A tyrosine, able to offer both an aromatic face and a hydrogen bond, sits among the helices that form the binding site on our target, a bacterial phage gp6-like head-tail connector protein. The binder is an 85-residue minibinder with three helices. All structures and binding effects here are predicted by computer, not measured.

Target sequence: MDENILQQKIDETVIALYQNREQEAMQQAKELLLIFQNMIQNQTSEQVQAAGNFALLMLRELLENYQSQDMIGMADCLLEKAVLFTQFYFQKN

Starting binder: MKITKEALYEVARGELSEFAEEFGLPMPTGGPPDIEALEEYRERWRARLERLRPVREAARTSDAAAREYIALVKADLNEELRAAQ

Predicted complex (target, then binder):
Amino acid sequence: MDENILQQKIDETVIALYQNREQEAMQQAKELLLIFQNMIQNQTSEQVQAAGNFALLMLRELLENYQSQDMIGMADCLLEKAVLFTQFYFQKN
Amino acid sequence: MKITKEALYEVARGELSEFAEEFGLPMPTGGPPDIEALEEYRERWRARLERLRPVREAARTSDAAAREYIALVKADLNEELRAAQ
């Protein structure tokens, strides 16, 4: 997955969530949750050292908001944490 | 009995361990918590939301405002990362 494509997907999901496009937003959020779960499962030891607890906090918060259908909370969490997590995940030497 | 910052951290770490185990994710890592840094981060985020509230509210009904809000948040985050180096 290319970082720019993922960041664009986050942006579009945030917009859909803020604008209360429930069917579109929740489907896109579900896709992002699966992507982030896979990224966390495939982190290298170095990436885990750098970002491990942050990634778990982010995913747990996103899942909690998704399960309660808190669309504003999801959008805020995506901007607050998922943008940074994506930068850390693709950050190289 | 008084609740210490260390006791709050141990509860949160336990909850993350249970979450990671349930979803087959890597276990939490790192040493003792920096609770003051977490509290400072939460306060800075709250201040950002208050400062940007008019644009954040406009984002609910305007695609242009939503894109502006996203750009403003990302600019703040990038400034904070650069300043931390």

That tyrosine is the target's Tyr18. At the start, the binder's helix 3 lies across it and nearby Ile15 and Leu79, helix 2 meets the target's Asp76 and Glu80, and helix 1 covers its Leu56, Leu57 and Arg60. Each round mutates the incumbent, the best binder so far.

## Round 1: Y9Q and K74R

What happens with glutamine at position 9 in helix 1 and arginine at 74 in helix 3?

Prediction: Affinity decreases, and the starting binder stays. Tyr9 only grazes the target's Asn53, and Gln9 finds no lasting partner. Arg74 keeps the lysine's contacts with the target's Asp11 and Val83 and adds a hydrogen bond to Gln7. The binder's Leu16 trades the target's Arg60 for Asn53. These changes do not clearly explain the decline.

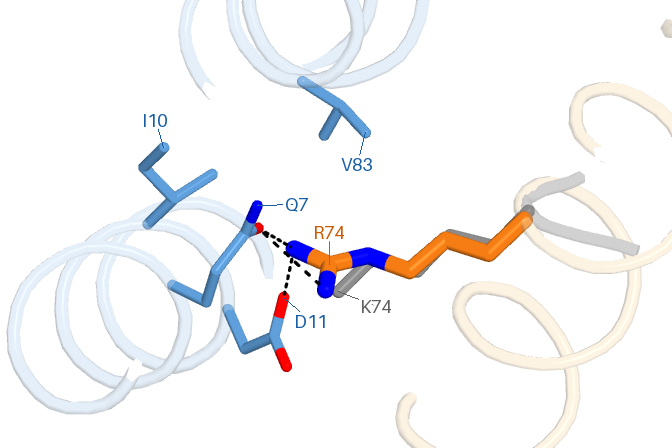
K74R beside the target's Gln7, Asp11 and Val83, with the old side chain gray, the new one orange and target residues blue. Only one of the repeated predictions is pictured each time, with dashes for its possible hydrogen bonds; only those that persist from model to model count as bonds in the text.

## Round 2: A12Y and W45R

How does the binder fare with tyrosine at 12 in helix 1 and arginine at 45 in helix 2?

Prediction: Affinity increases greatly, and both mutations are carried forward. Ala12 hardly reaches the target, whereas Tyr12 rests against its Leu57. Trp45 lies against the target's Leu79 and hydrogen-bonds to Glu80; Arg45 forms salt bridges with Asp76 and Glu80. The binder's Arg48 also pairs with Glu80, while Tyr41 lets go. Added nonpolar contact and better charge matching may both contribute.

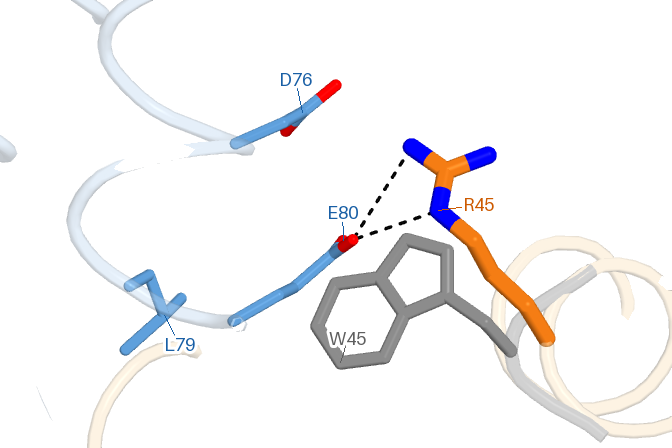
W45R with the target's Asp76, Leu79 and Glu80.

## Round 3: M27N

Does it matter if Met27, in the loop after helix 1, becomes asparagine?

Prediction: M27N is expected to enhance affinity, and it joins the incumbent. Met27 merely brushes the target's Leu56, and Asn27 has no steady contact, but the pose shifts. The binder's Met1 and Ile3 reach the target's Gln87, and Ile3 also meets Phe88. Its Glu15 and Leu16 leave the target's Arg60, and Leu16 also leaves Leu56. The benefit seems to come indirectly, through this repositioning.

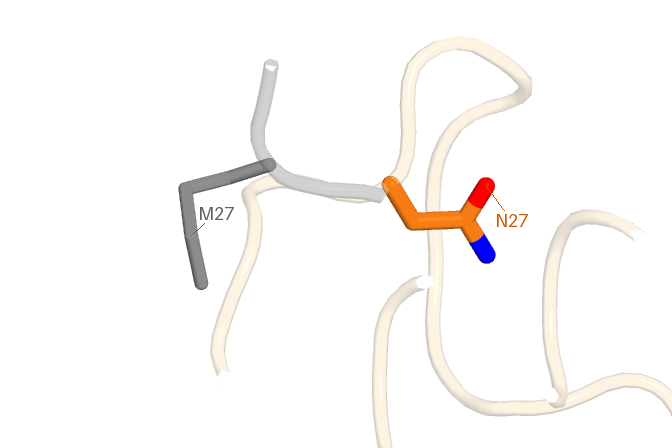
M27N, with the old binder laid onto the new pose and no target residue close enough to draw.

## Round 4: F19L

What follows when leucine replaces Phe19 in helix 1?

Prediction: The swap is tolerated, without displacing the incumbent. Phe19 lies against the target's Asn53, Leu56, Leu57 and Arg60. The smaller leucine keeps all but Arg60, and the binder's Glu15 settles against Leu57. An aromatic ring appears unnecessary here.

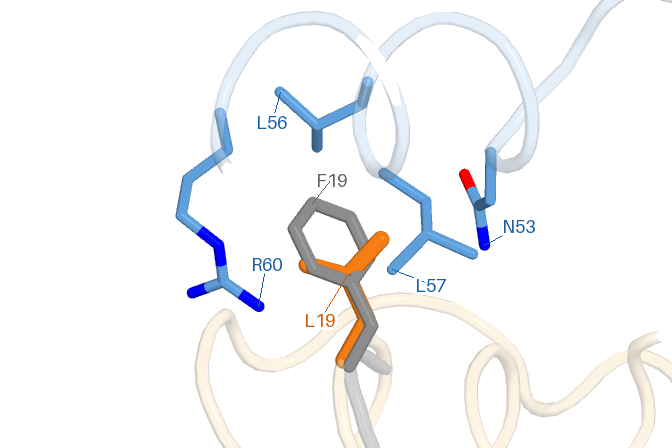
F19L with the target's Asn53, Leu56, Leu57 and Arg60.

## Round 5: A20V and R56V

What do valines do at 20 in helix 1 and 56 in helix 2?

Prediction: Together they diminish binding and are dropped. Position 20 only skims the target's Asn53 either way. Val56 cannot replace the salt bridge from Arg56 to the target's Asp76, although the binder's Tyr41 gains a hydrogen bond to Glu80. The lost charge pair is a plausible cause, but valine's poor fit in helices could matter at either position.

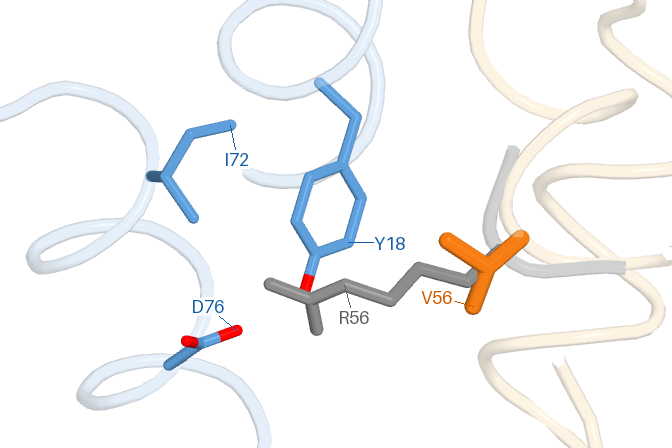
R56V with the target's Tyr18, Ile72 and Asp76.

## Round 6: A59T

What is the effect of threonine in place of Ala59 in helix 2?

Prediction: Affinity is essentially unchanged, so alanine stays. Both residues hydrogen-bond through their backbone to the target's Gln19. Threonine also leans on Tyr18, but an extra contact need not bring an advantage.

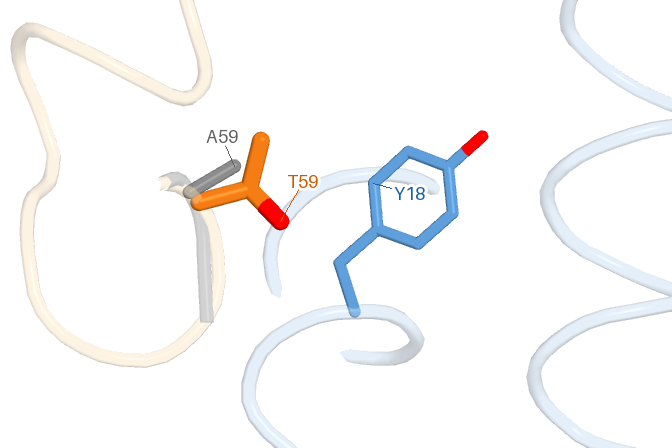
A59T beside the target's Tyr18.

## Round 7: Y9G and E15Q

How does helix 1 respond to glycine at 9 and glutamine at 15?

Prediction: The pair is neutral and is not kept. Tyr9 now hydrogen-bonds to the backbone of the target's Ala51 and Asn53, which glycine gives up. Glu15 pairs with the target's Lys81 but sits near the like-charged Glu61. Gln15 removes that repulsion and retains a hydrogen bond to Lys81, so gains and losses may cancel.

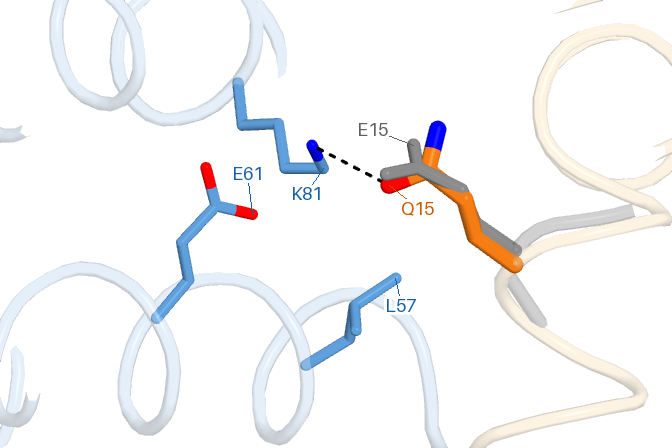
E15Q with the target's Leu57, Glu61 and Lys81.

## Round 8: Y9V and R60L

What comes of valine at 9 in helix 1 with leucine at 60 in helix 2?

Prediction: Binding holds about level, and the incumbent stands. Val9 loses the tyrosine's hydrogen bonds to the target backbone. The binder's Arg60 only grazes the target's Tyr18, Gln19 and Ile72, while Leu60 sits against Tyr18. Again, Tyr9 looks replaceable.

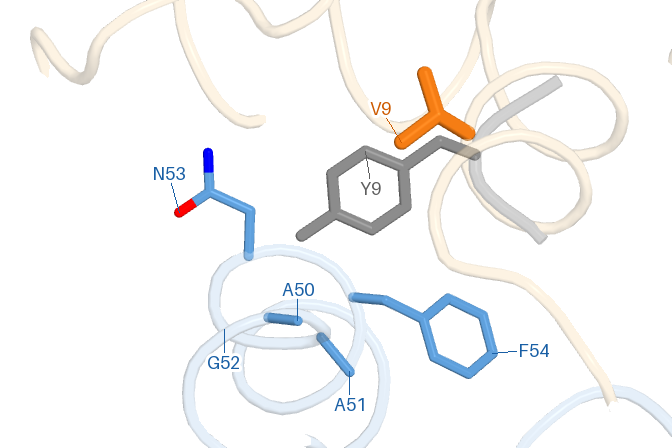
Y9V with the target's stretch from Ala50 to Phe54.

## Round 9: T29F and N78H

What if loop residue Thr29 becomes phenylalanine and Asn78 in helix 3 becomes histidine?

Prediction: The combination boosts binding and becomes the incumbent. Neither residue at 29 holds a target contact. Asn78 scarcely meets the target's Leu84 and Gln87, whereas the longer His78 hydrogen-bonds to Gln87. The binder's Tyr9 also closes on the target's Ala51, though its Glu22 nears the like-charged Glu64. The new hydrogen bond is an appealing explanation, but Phe29 could act indirectly.

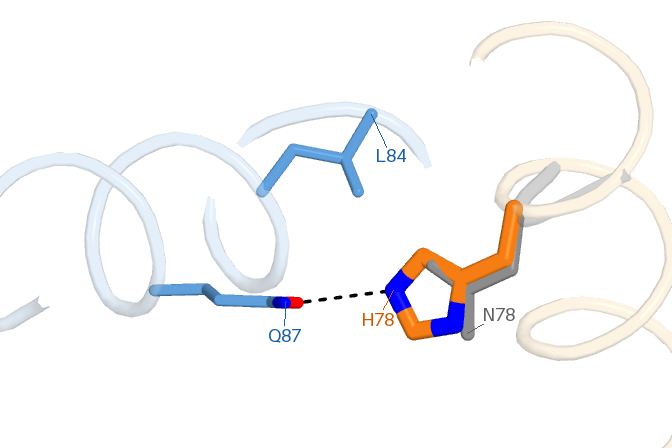
N78H with the target's Leu84 and Gln87.

## Round 10: Y12V and A59N

Where do valine at 12 in helix 1 and asparagine at 59 in helix 2 leave the binder?

Prediction: Affinity falls, and neither mutation is retained. In the current pose, Tyr12 contacts the target's Phe54, Lys81 and Leu84 and hydrogen-bonds to the Glu80 backbone. Val12 reaches only Phe54 and Leu57, and neighboring helix 1 contacts rearrange. Asn59 keeps the bond to the target's Gln19 and adds Tyr18, as the tolerated threonine does. That makes the loss of Tyr12 the likelier cause.

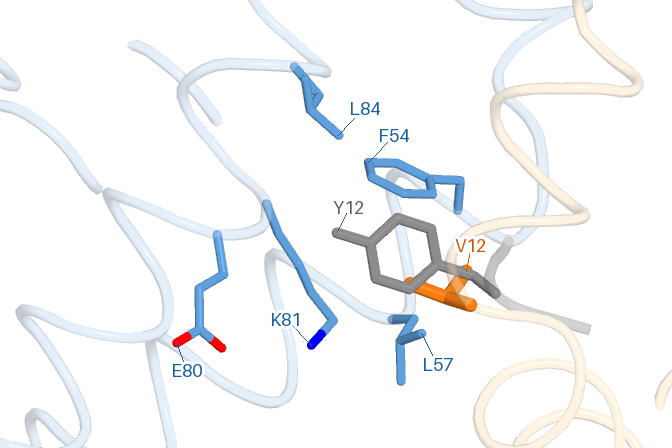
Y12V with the target's Phe54, Leu57, Glu80, Lys81 and Leu84.

## Round 11: Y9H and L16F

What results from histidine at 9 and phenylalanine at 16, both in helix 1?

Prediction: This pair is damaging, so the incumbent remains. His9 loses the tyrosine's hold on the target's Ala51 and Asn53. Leu16 nestles against the target's Asn53, Phe54 and Leu57, but Phe16 misses Leu57. Since rounds 7 and 8 tolerate losing Tyr9, a poor fit of the bulkier Phe16 is the stronger suspect, though it is not tested alone.

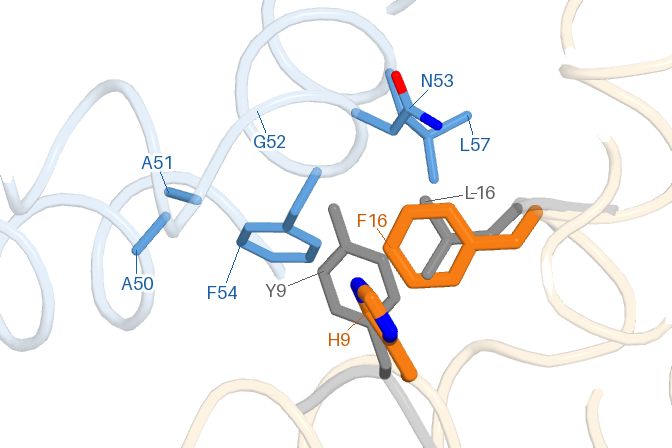
L16F and Y9H with the target's Ala51, Asn53, Phe54 and Leu57.

## Round 12: I3V and R67Q

How do valine at 3, near the N-terminus, and glutamine at 67 in helix 3 affect binding?

Prediction: Affinity hardly moves, and both are set aside. Val3 keeps the isoleucine's contacts with the target's Gln87, Phe88 and Gln91 but falls short of Leu84. Gln67 stays against the target's Ile15 while losing the arginine's salt bridge to Glu12, which appears dispensable.

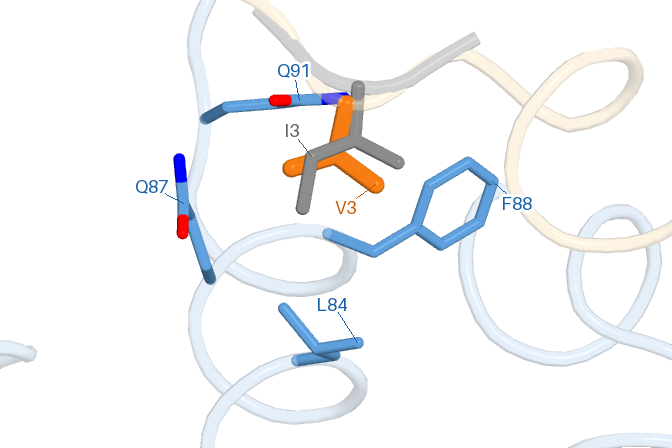
I3V with the target's Leu84, Gln87, Phe88 and Gln91.

## Round 13: S62K and L77M

What changes with lysine at loop position 62 and methionine at 77 in helix 3?

Prediction: Both are tolerated together, though not adopted. Position 62 remains at the fringe of the target's Gln19. Leu77 touches the target's Glu80, while Met77 meets Leu84, which the binder's Tyr12 releases. Contacts seem to be redistributed without net benefit.

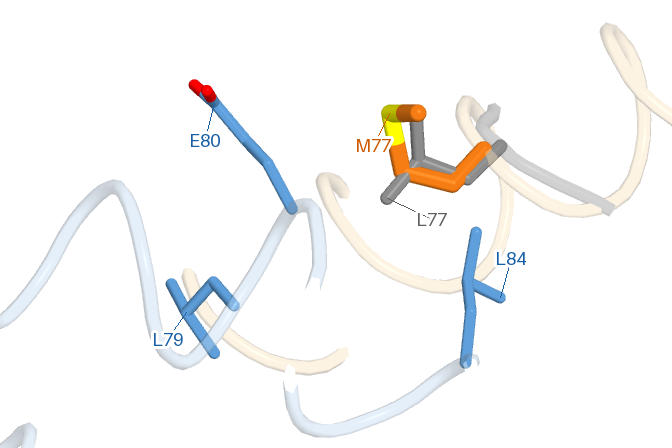
L77M with the target's Leu79, Glu80 and Leu84.

## Round 14: K2F and Y41G

What is the outcome of phenylalanine at 2, near the N-terminus, and glycine at 41 in helix 2?

Prediction: Affinity stays similar, as does nearly all of the interface, and the incumbent is kept. Phe2 exchanges the lysine's hydrogen bond to the target's Lys92 backbone for contact with Gln91 and Asn93. Tyr41 by now only brushes the target's Glu80 and Lys81, so glycine has little contact to lose.

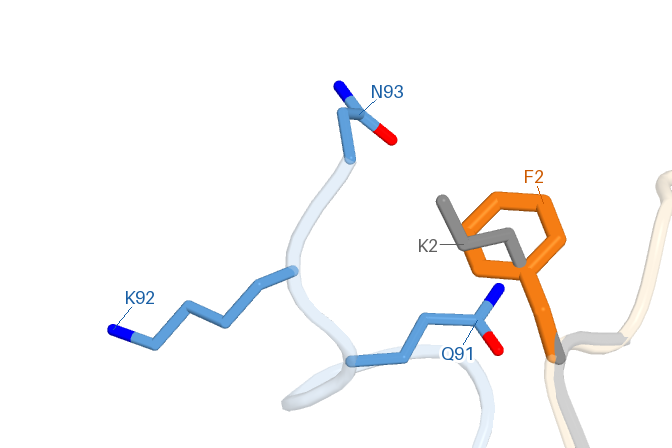
K2F with the target's Gln91, Lys92 and Asn93.

## Round 15: K2L and F19M

How does leucine at N-terminal position 2 combine with methionine at 19 in helix 1?

Prediction: There is no clear effect on binding, and the incumbent holds. Leu2 rests on the target's Gln91 instead of bonding to Lys92. Met19, like leucine earlier, keeps the target's Asn53, Leu56 and Leu57 but loses Arg60. Both positions seem accommodating.

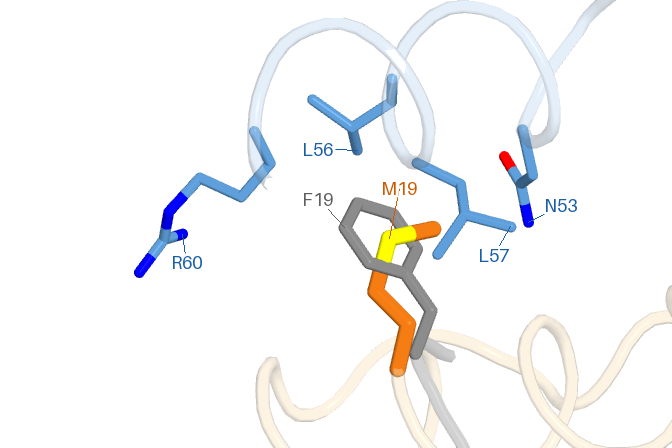
F19M with the target's Asn53, Leu56, Leu57 and Arg60.

## Round 16: F19Q and L77N

What happens with glutamine at 19 in helix 1 and asparagine at 77 in helix 3?

Prediction: These polar replacements are tolerated but not carried forward. The binder's Gln19 loses the target's Arg60, yet still touches Leu56 and Leu57 and hydrogen-bonds to the backbone of Asn53 and Leu57. Asn77 gives up the leucine's firm contact with the target's Glu80. Neither position appears to require a hydrophobic side chain.

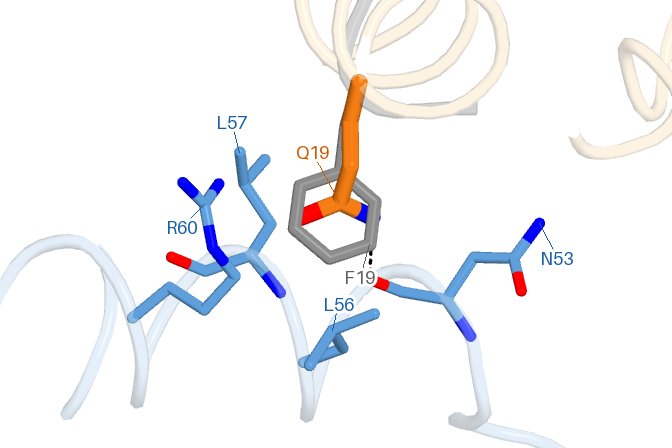
F19Q with the target's Asn53, Leu56, Leu57 and Arg60.

## What the target wants

The best design comes from round 9 and carries A12Y, M27N, T29F, W45R and N78H. Its predicted affinity is far above the starting binder's, and its interface is modelled with confidence.

Final binder: MKITKEALYEVYRGELSEFAEEFGLPNPFGGPPDIEALEEYRERRRARLERLRPVREAARTSDAAAREYIALVKADLHEELRAAQ

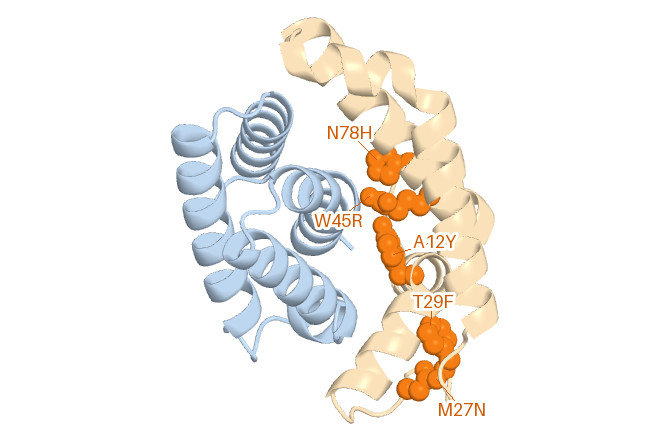
The final complex, with the target pale blue, the binder pale orange and side chains that differ from the start as orange spheres.

The predictions favor a large aromatic residue at binder position 12, reaching the target's Phe54, Lys81 and Leu84, and leucine at 16 against Phe54 and Leu57. They favor positive charge opposite the target's Asp76 and Glu80, supplied by Arg45, Arg48 and Arg56. A hydrogen-bonding residue at 78 suits the target's Gln87. These preferences are largely inferred from paired mutations; only the indirect benefit of Asn27 is isolated.

The binder's Ala66, Tyr69, Ile70 and Val73 cover the target's nonpolar patch of Val14, Ile15, Tyr18 and Leu79, though none is varied. Lys74 pairs with the target's Asp11, and Ile3 rests against Phe88.

Binder positions 2, 19 and 77 accept varied side chains, and extra contact with the target's Tyr18 brings no predicted gain. The changes to be wary of are shrinking Tyr12, enlarging Leu16 and removing the charge of Arg56, each part of a pair predicted to reduce affinity, as is the unexplained combination of Y9Q and K74R.